# Nanobody changes at a DUF4440 interface

The target is a DUF4440 domain-containing protein from Gammaproteobacteria.

Target sequence: MHSYNTRQNPDVVTRLLHPSFREVGRSGNRFDYEETLASLKGEANSAGLIHSQDYECIELEPYTQLLLYKSAWVDESCVISTFTQCSSIWVFTGQSWQMQYHQGTPCASFEFVSAVVG

Starting nanobody, numbered sequentially along the chain: EVQLLESGGGLVQPGGSLRLSCAASGRIFSGLLMAWFRQAPGKERELVSEIINEIFKFYADSVKGRFTISRDNSKNTLYLQMNSLKPEDTAVYYCNALSFGSDRDIIYWGQGTLVTVSS

Folding the sequences together gives this model.
């Protein structure tokens, strides 16, 4: 069963990422739009989940928002790792909001606060 | 594994209303961006509405003023209230979520729920 993750993933990414997108990863390495697009094609069949919480949105300008949140990786065995403080800048282009910048900084573990569906 | 499950579709007459729901099935879900797409027979999939966090909302011109997107993070549920429905709203509606992390980004799609608007 593979249909739900492979549909229109490239189309979604090209809609959501600003063409001038830049990212600084946990490693300190920088990535651009093309590198991120290529990475997402390879991640369509990932064996884990990205959890995120504690969103805070700071309006920098009417069409520019700074979004802060925490994230962590949850693998197939429910082991939690890769705790990250995240920031991203979203811009409204007249048609939609696009992410122009993302940065992740390693951080101490935190407790999950999302509801569990089950 | 997170799975998105849409519900609330069905047959309705023009001018009627439907409320679509999308629930996450799984232990953990907190997609940064969620959206509704639709695909009419013989057409390409198109964005209907999107919501970032609980605040930033977008609507396609064809649905503005008639559809309302909302999100309840405590229930991990996305909603689409569809009012004043028209035959051209007939389509399969899909829930979409995007989660961003520093190492990877993951995109989730639901299986879809059919909405038919006919007299």
């Amino acid at each position: 069963m593979h249909s739900y993750n492979t549909r229109q993933n490239p189309d979604v990414v090209t809609r959501l990422l600003h063409p001038s997108f830049r990212e600084v990863g946990r490693s300190g390495n920088r990535f651009d739009y093309e590198e991120t697009l290529a990475s997402l094609k390879g991640e369509a069949n990932s064996a884990g989940l990205i959890h995120s919480q504690d969103y805070e949105c700071i309006e920098l300008e009417p069409y520019t928002q700074l979004l802060l949140y925490k994230s962590a990786w949850v693998d197939e065995s429910c082991v939690i790792s890769t705790f990250t403080q995240c920031s991203s800048i979203w811009v409204f282009t007249g048609q939609s909001w696009q992410m122009q910048y993302h940065q992740g900084t390693p951080c101490a573990s935190f407790e999950f606060v999302s509801a569990v569906v089950g | 594994e997170v799975q998105l499950l849409e519900s609330g579709g069905g047959l309705v007459q023009p001018g009627g209303s439907l409320r679509l729901s999308c629930a996450a099935s799984g232990r953990i879900f907190s997609g940064l961006l969620m959206a509704w797409f639709r695909q009419a027979p013989g057409k390409e999939r198109e964005l209907v509405s999107e919501i970032i966090n609980e605040i930033f909302k977008f609507y396609a011109d064809s649905v503005k003023g008639r559809f309302t997107i909302s999100r309840d993070n405590s229930k991990n549920t996305l909603y689409l209230q569809m009012n004043s429905l028209k035959p051209e709203d007939t389509a399969v509606y899909y829930c979409n979520a995007l989660s961003f992390g520093s190492d990877r980004d993951i995109i989730y799609w639901g299986q879809g729920t059919l909405v038919t608007v006919s007299s």

The structures and binding changes are computed predictions for each variant, not measurements.

## CDR1 and the neighbouring loops

Would ordering I28T+F58W give me a better binder than the starting nanobody, my parent sequence?

Prediction: No, an equivalent one, so the parent stays. Binder I28 rests against target H51, V74 and F112, contacts the smaller threonine loses. Binder W58 trades packing on target Q95 and S96 for a hydrogen bond to the Q95 backbone.

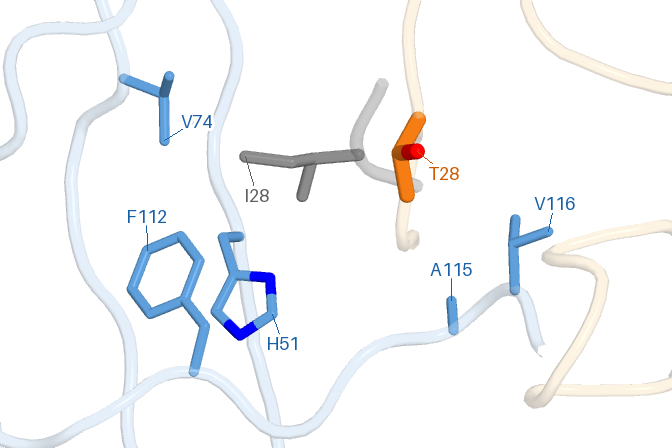
I28T near target H51, V74 and F112, with the old side chain gray, the new one orange and target residues blue. These views use one predicted model apiece and draw its polar contacts as dashes; the text goes by what most predictions agree on, which may be fewer bonds.

Is R27V+S30L favourable or unfavourable for binding?

Prediction: Neither; it looks neutral and is not kept. Binder V27 gains a nonpolar contact with target L49, while binder L30 loses serine's hydrogen bonds to target S52. The two effects may offset each other.

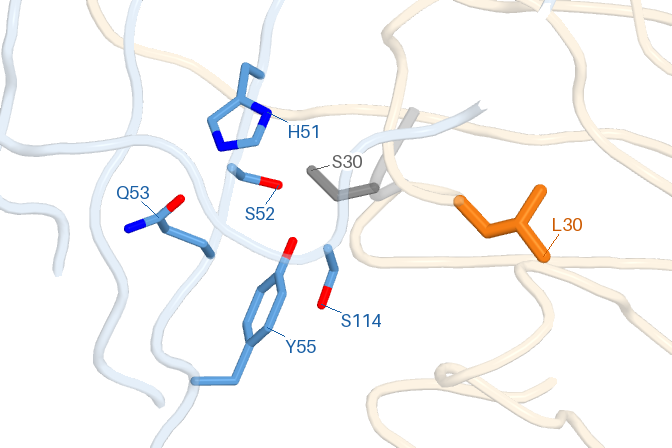
S30L beside target H51, S52 and Y55.

Should F100M+I107T go into the affinity-maturation round?

Prediction: Optional; binding seems unaffected, and the parent stands. Binder M100 still meets target M99 but loses W90 and a hydrogen bond to Y69. Binder T107 holds target V12 while releasing N9. The remaining contacts apparently suffice.

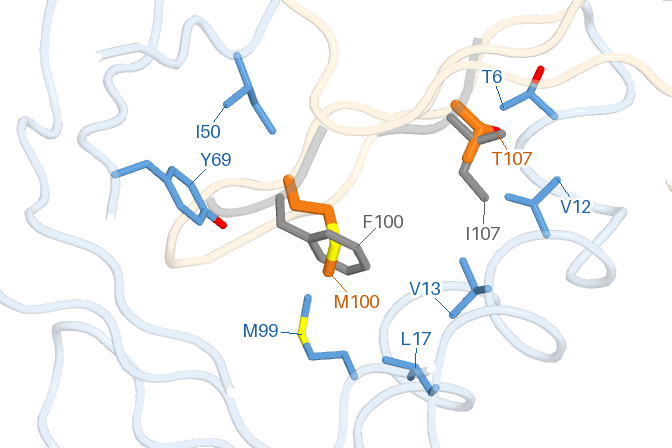
F100M+I107T with target V12, Y69 and M99.

## The CDR2 and CDR3 contact surfaces

What would you expect I52L+F56P to do to binding strength, if anything?

Prediction: Probably weaken it, so both are dropped. In the parent sequence, I52 lies against target W90 and W97, and F56 against target C57, Q65 and W97. The candidate cannot be placed reliably, so disrupted hydrophobic packing is only a possible cause.

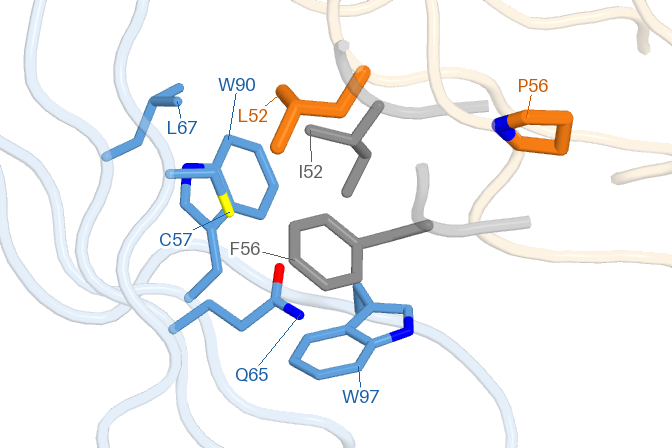
I52L+F56P near target C57, W90 and W97.

Would L33V+I107Y give me a better binder?

Prediction: No, a comparable one, and neither change is kept. The shorter binder V33 retains target L16 but loses W90. Binder Y107 leaves target N9 and V12 for A44 and a backbone hydrogen bond with N45, which may compensate.

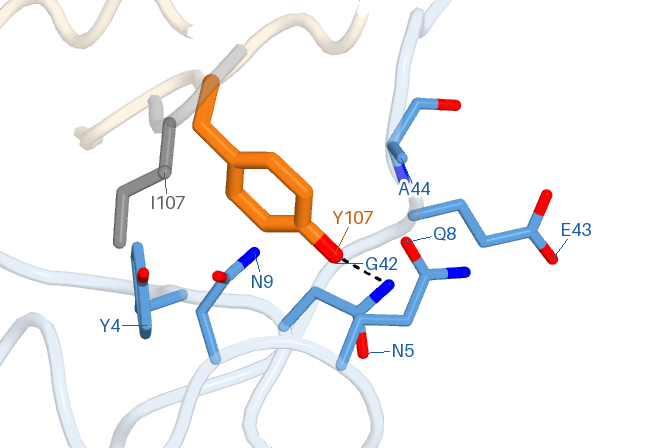
I107Y with target N9, E43 and A44.

Is F100Y+R104D favourable or unfavourable?

Prediction: Neither; binding looks unchanged, and the parent remains. Binder Y100, with its added hydroxyl, hydrogen-bonds to target E23 and packs against M99 and H102. Binder D104 gives up arginine's contact with target W73, possibly cancelling any gain.

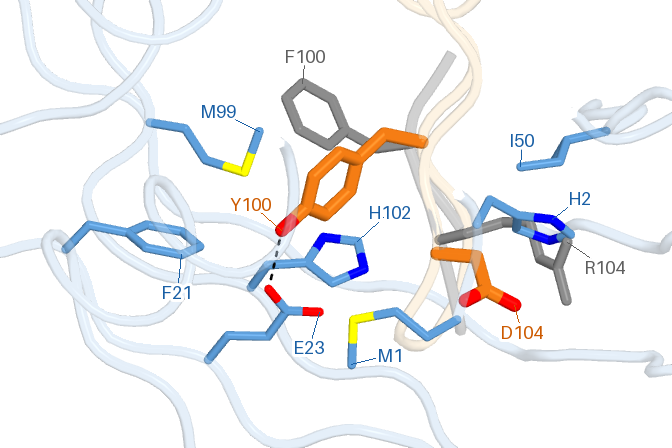
F100Y+R104D among target E23, I50, M99 and H102.

Does S99R+G101R belong in affinity maturation?

Prediction: No; it seems to undermine binding and is left out. Binder S99 sits against target I50, and binder G101 grazes target E23, I50 and H102. Two bulky, charged arginines may not fit there, though no dependable arrangement emerges to show it.

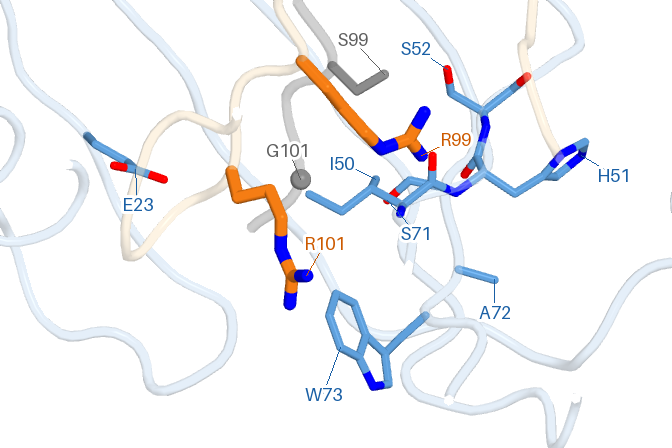
S99R+G101R overlaid on the parent's pose, near target E23, I50 and W73.

How would you expect I28Y+F100E to affect binding?

Prediction: Probably weaken it, so the parent stays. The candidate's placement is uncertain. Binder F100 normally meets hydrophobic target W90 and M99, where burying a charge could be costly, but the larger binder Y28 near target H51 might also contribute.

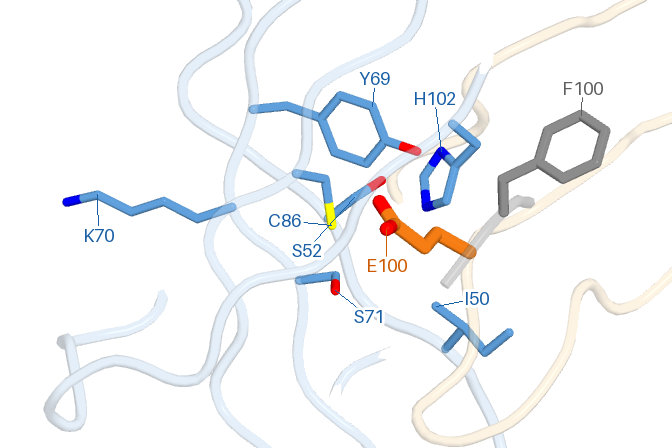
F100E overlaid on the parent's pose, near target Y69, C86 and H102.

Would ordering I28A+Y108K improve on what I have?

Prediction: No, it gives an equivalent binder and is not adopted. Binder A28 loses target H51, V74 and F112, while binder position 108 makes only glancing contact before and after. The nanobody shifts, and its D103 reaches target G25 and R26, perhaps making up the loss.

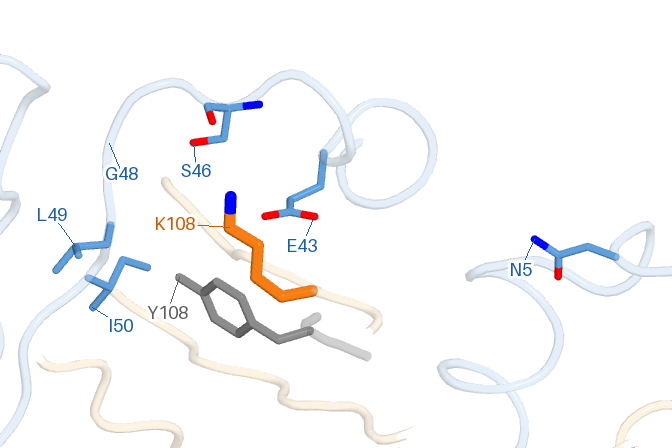
Y108K beside target S46, G48 and L49.

## CDR2 around target Y55 and W90

Is N53A+F56Y favourable or unfavourable for binding?

Prediction: Strongly favourable, and this becomes the parent sequence. Binder A53 keeps target Y55 and adds L67, a hydrophobic pair that may suit a methyl group better than an amide. Binder Y56 loses phenylalanine's steady contacts. The nanobody also repositions, bringing its R27 to target D75 and E76. Neither change can be credited alone.

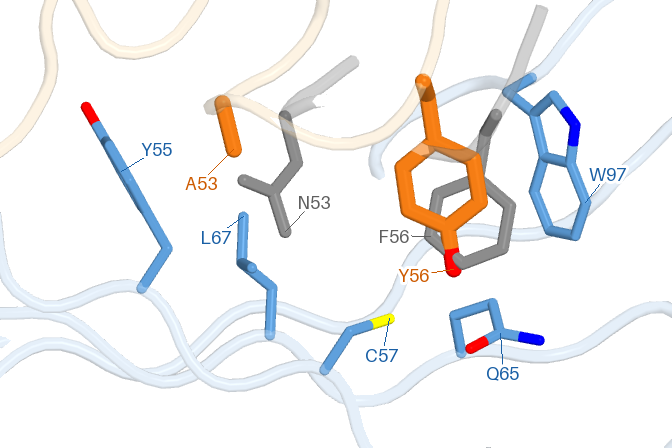
N53A+F56Y with target Y55, L67 and W97.

Should I52L+Y56P go into affinity maturation?

Prediction: No; it seems to weaken binding and is discarded. Binder L52 keeps target W90 and adds L67, while binder position 56 has no lasting contact either way. These contacts do not explain the decline; proline may distort the loop.

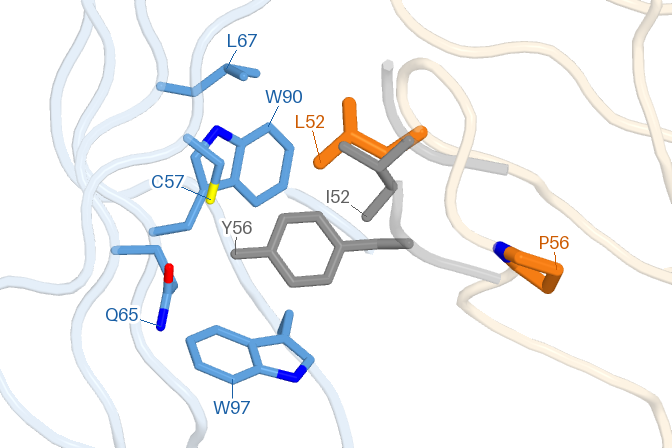
I52L+Y56P near target L67, W90 and W97.

What should I expect E54S+D103P to do to binding?

Prediction: Probably weaken it greatly, so neither is kept. Binder E54 normally leans on target Y55, and binder D103 forms a salt bridge and hydrogen bond with target R26. Losing that charge pair is a plausible cause, but the candidate has no reliable modelled position.

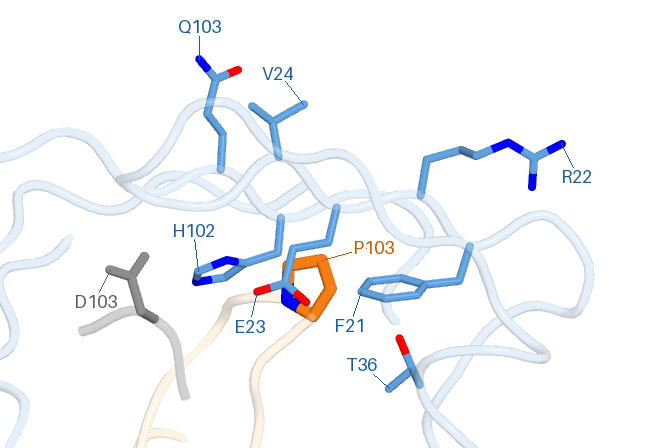
D103P overlaid on the parent's pose, near target F21, E23 and H102.

## The end of CDR3 and the target's helices

Would ordering R104Y+I107D give me a better binder?

Prediction: No, a worse one, so the parent stands. Binder Y104 preserves packing against target I50 and W73. Binder D107 loses target N9, V12 and L40 and sits near negatively charged D11, suggesting both lost packing and repulsion.

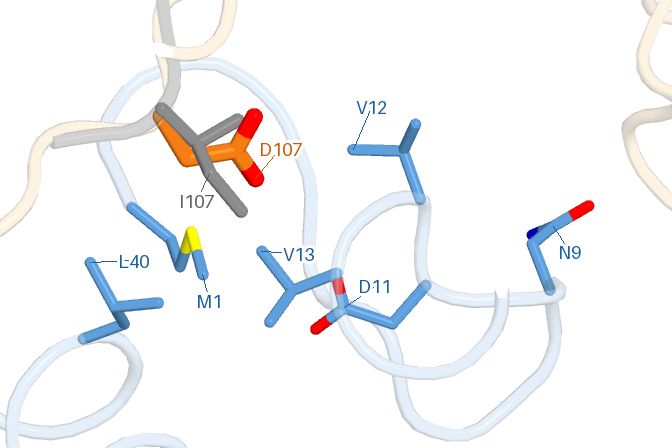
I107D among target N9, D11, V12 and L40.

Is A53G+I107D favourable or unfavourable?

Prediction: Unfavourable, and it is set aside. Without a methyl group, binder G53 loses target L67 and only brushes Y55. Binder D107 scarcely reaches target L40. Either loss of nonpolar contact could matter.

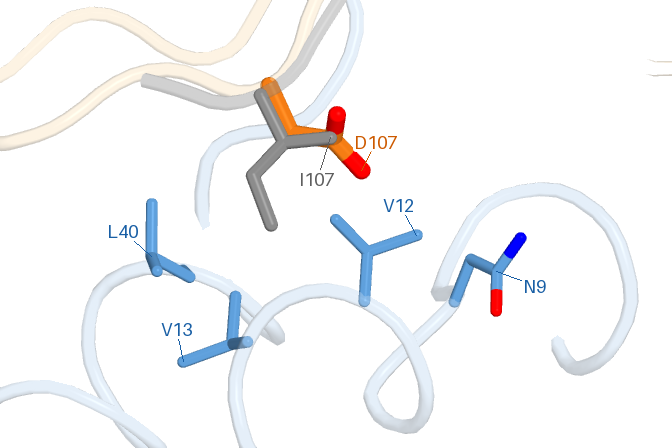
I107D with target N9, V12, V13 and L40.

Should S30P+D105L join the affinity-maturation round?

Prediction: Optional; binding seems unaffected, and the parent is retained. Binder P30 loses backbone hydrogen bonds to target H51 and S52. Binder L105 removes a negative charge near target E23 and meets V13 and T36. As the nanobody shifts, its F29 hydrogen-bonds to target S52, so gains and losses may balance.

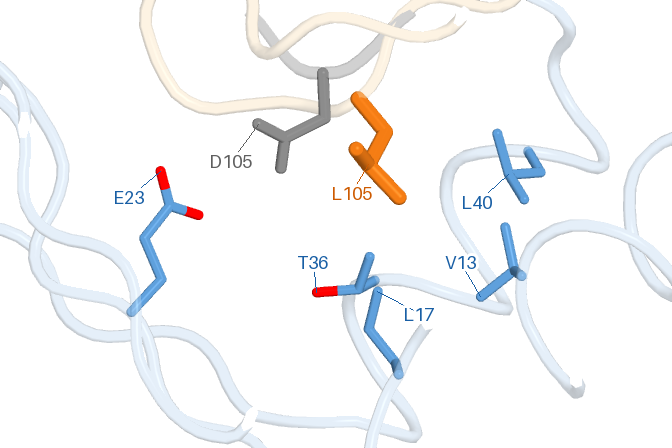
D105L near target V13, E23 and T36.

What would you expect F58N+I106Q to do to binding strength?

Prediction: Probably strengthen it, and this becomes the parent sequence. Binder position 106 moves from target I50 and W73 to A44 and N45, where glutamine's amide hydrogen-bonds to the N45 backbone. Binder position 58 has no persistent contact before or after. The new bond may help, although neither change is tested alone.

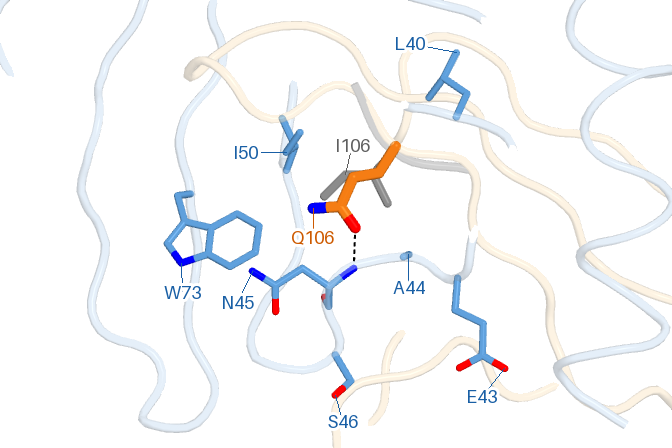
I106Q with target A44, N45, I50 and W73.

Would I52L+I107E give me a better binder than I have now?

Prediction: No, a much worse one, and it is dropped. Binder L52 still meets target W90, but binder E107 loses isoleucine's packing on target N9, V12 and L40, and the nanobody shifts. A carboxylate probably suits this largely nonpolar patch poorly.

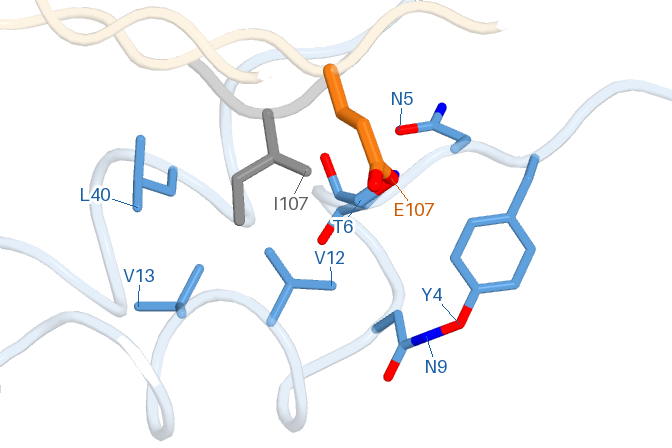
I107E near target N5, N9, V12 and L40.

Is S30N+I107E favourable or unfavourable for binding?

Prediction: Strongly unfavourable, so the parent stays. Binder N30 still hydrogen-bonds to target S52, though not H51, while binder E107 finds no stable partner. The nanobody moves and loses its N-terminal contacts with target S46 and G48. The acidic side chain is again the likelier cause.

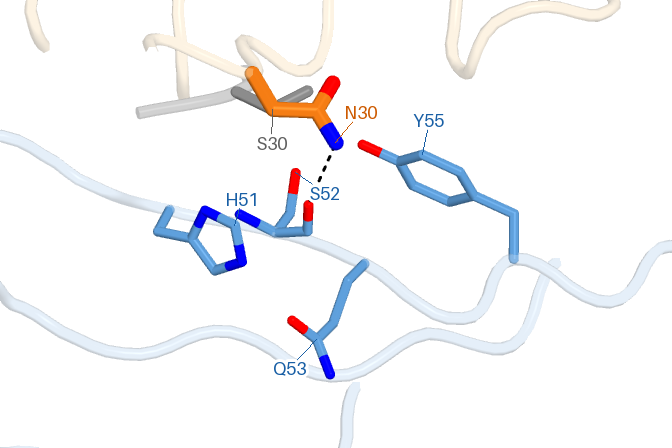
S30N beside target H51, S52 and Q53.

## The whole interface

The best design carries N53A+F56Y+F58N+I106Q and is predicted to bind far better than the start, with a confidently modelled interface.

Final sequence: EVQLLESGGGLVQPGGSLRLSCAASGRIFSGLLMAWFRQAPGKERELVSEIIAEIYKNYADSVKGRFTISRDNSKNTLYLQMNSLKPEDTAVYYCNALSFGSDRDQIYWGQGTLVTVSS

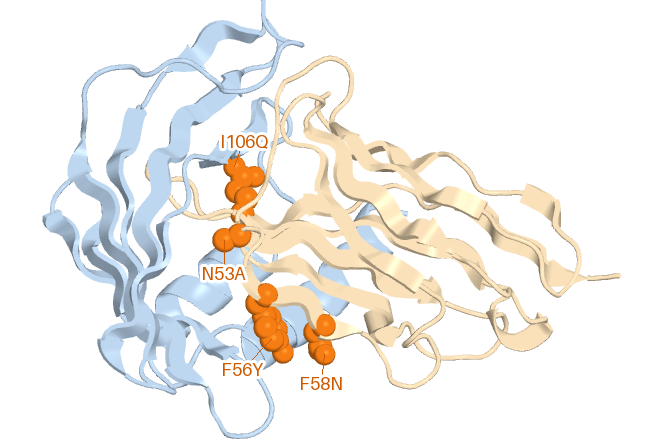
The final complex, with the target pale blue, the binder pale orange and the side chains of N53A+F56Y+F58N+I106Q as orange spheres.

What does this target want from a binder?

The predictions favour nonpolar packing in CDR2, with binder I52 against target W90 and a small A53, introduced alongside Y56, against target Y55 and L67. In CDR3, they favour a large uncharged residue at binder position 100 near target M99, an acidic D103 facing target R26, and a polar Q106, introduced alongside N58, reaching the target's N45 backbone. Binder position 107 does best uncharged: isoleucine covers target V12 and L40, and threonine and tyrosine appear tolerated. Binder positions 28 and 30 contact the target but accept several replacements.

The predictions disfavour candidates with an acid at binder position 100 or 107, arginines at 99 and 101, proline at 56 or 103, or leucine at 52. All these changes come in pairs, so individual blame is an inference. The most consistent warning is against negative charge at 107, which accompanies weaker predicted binding with every partner change tried.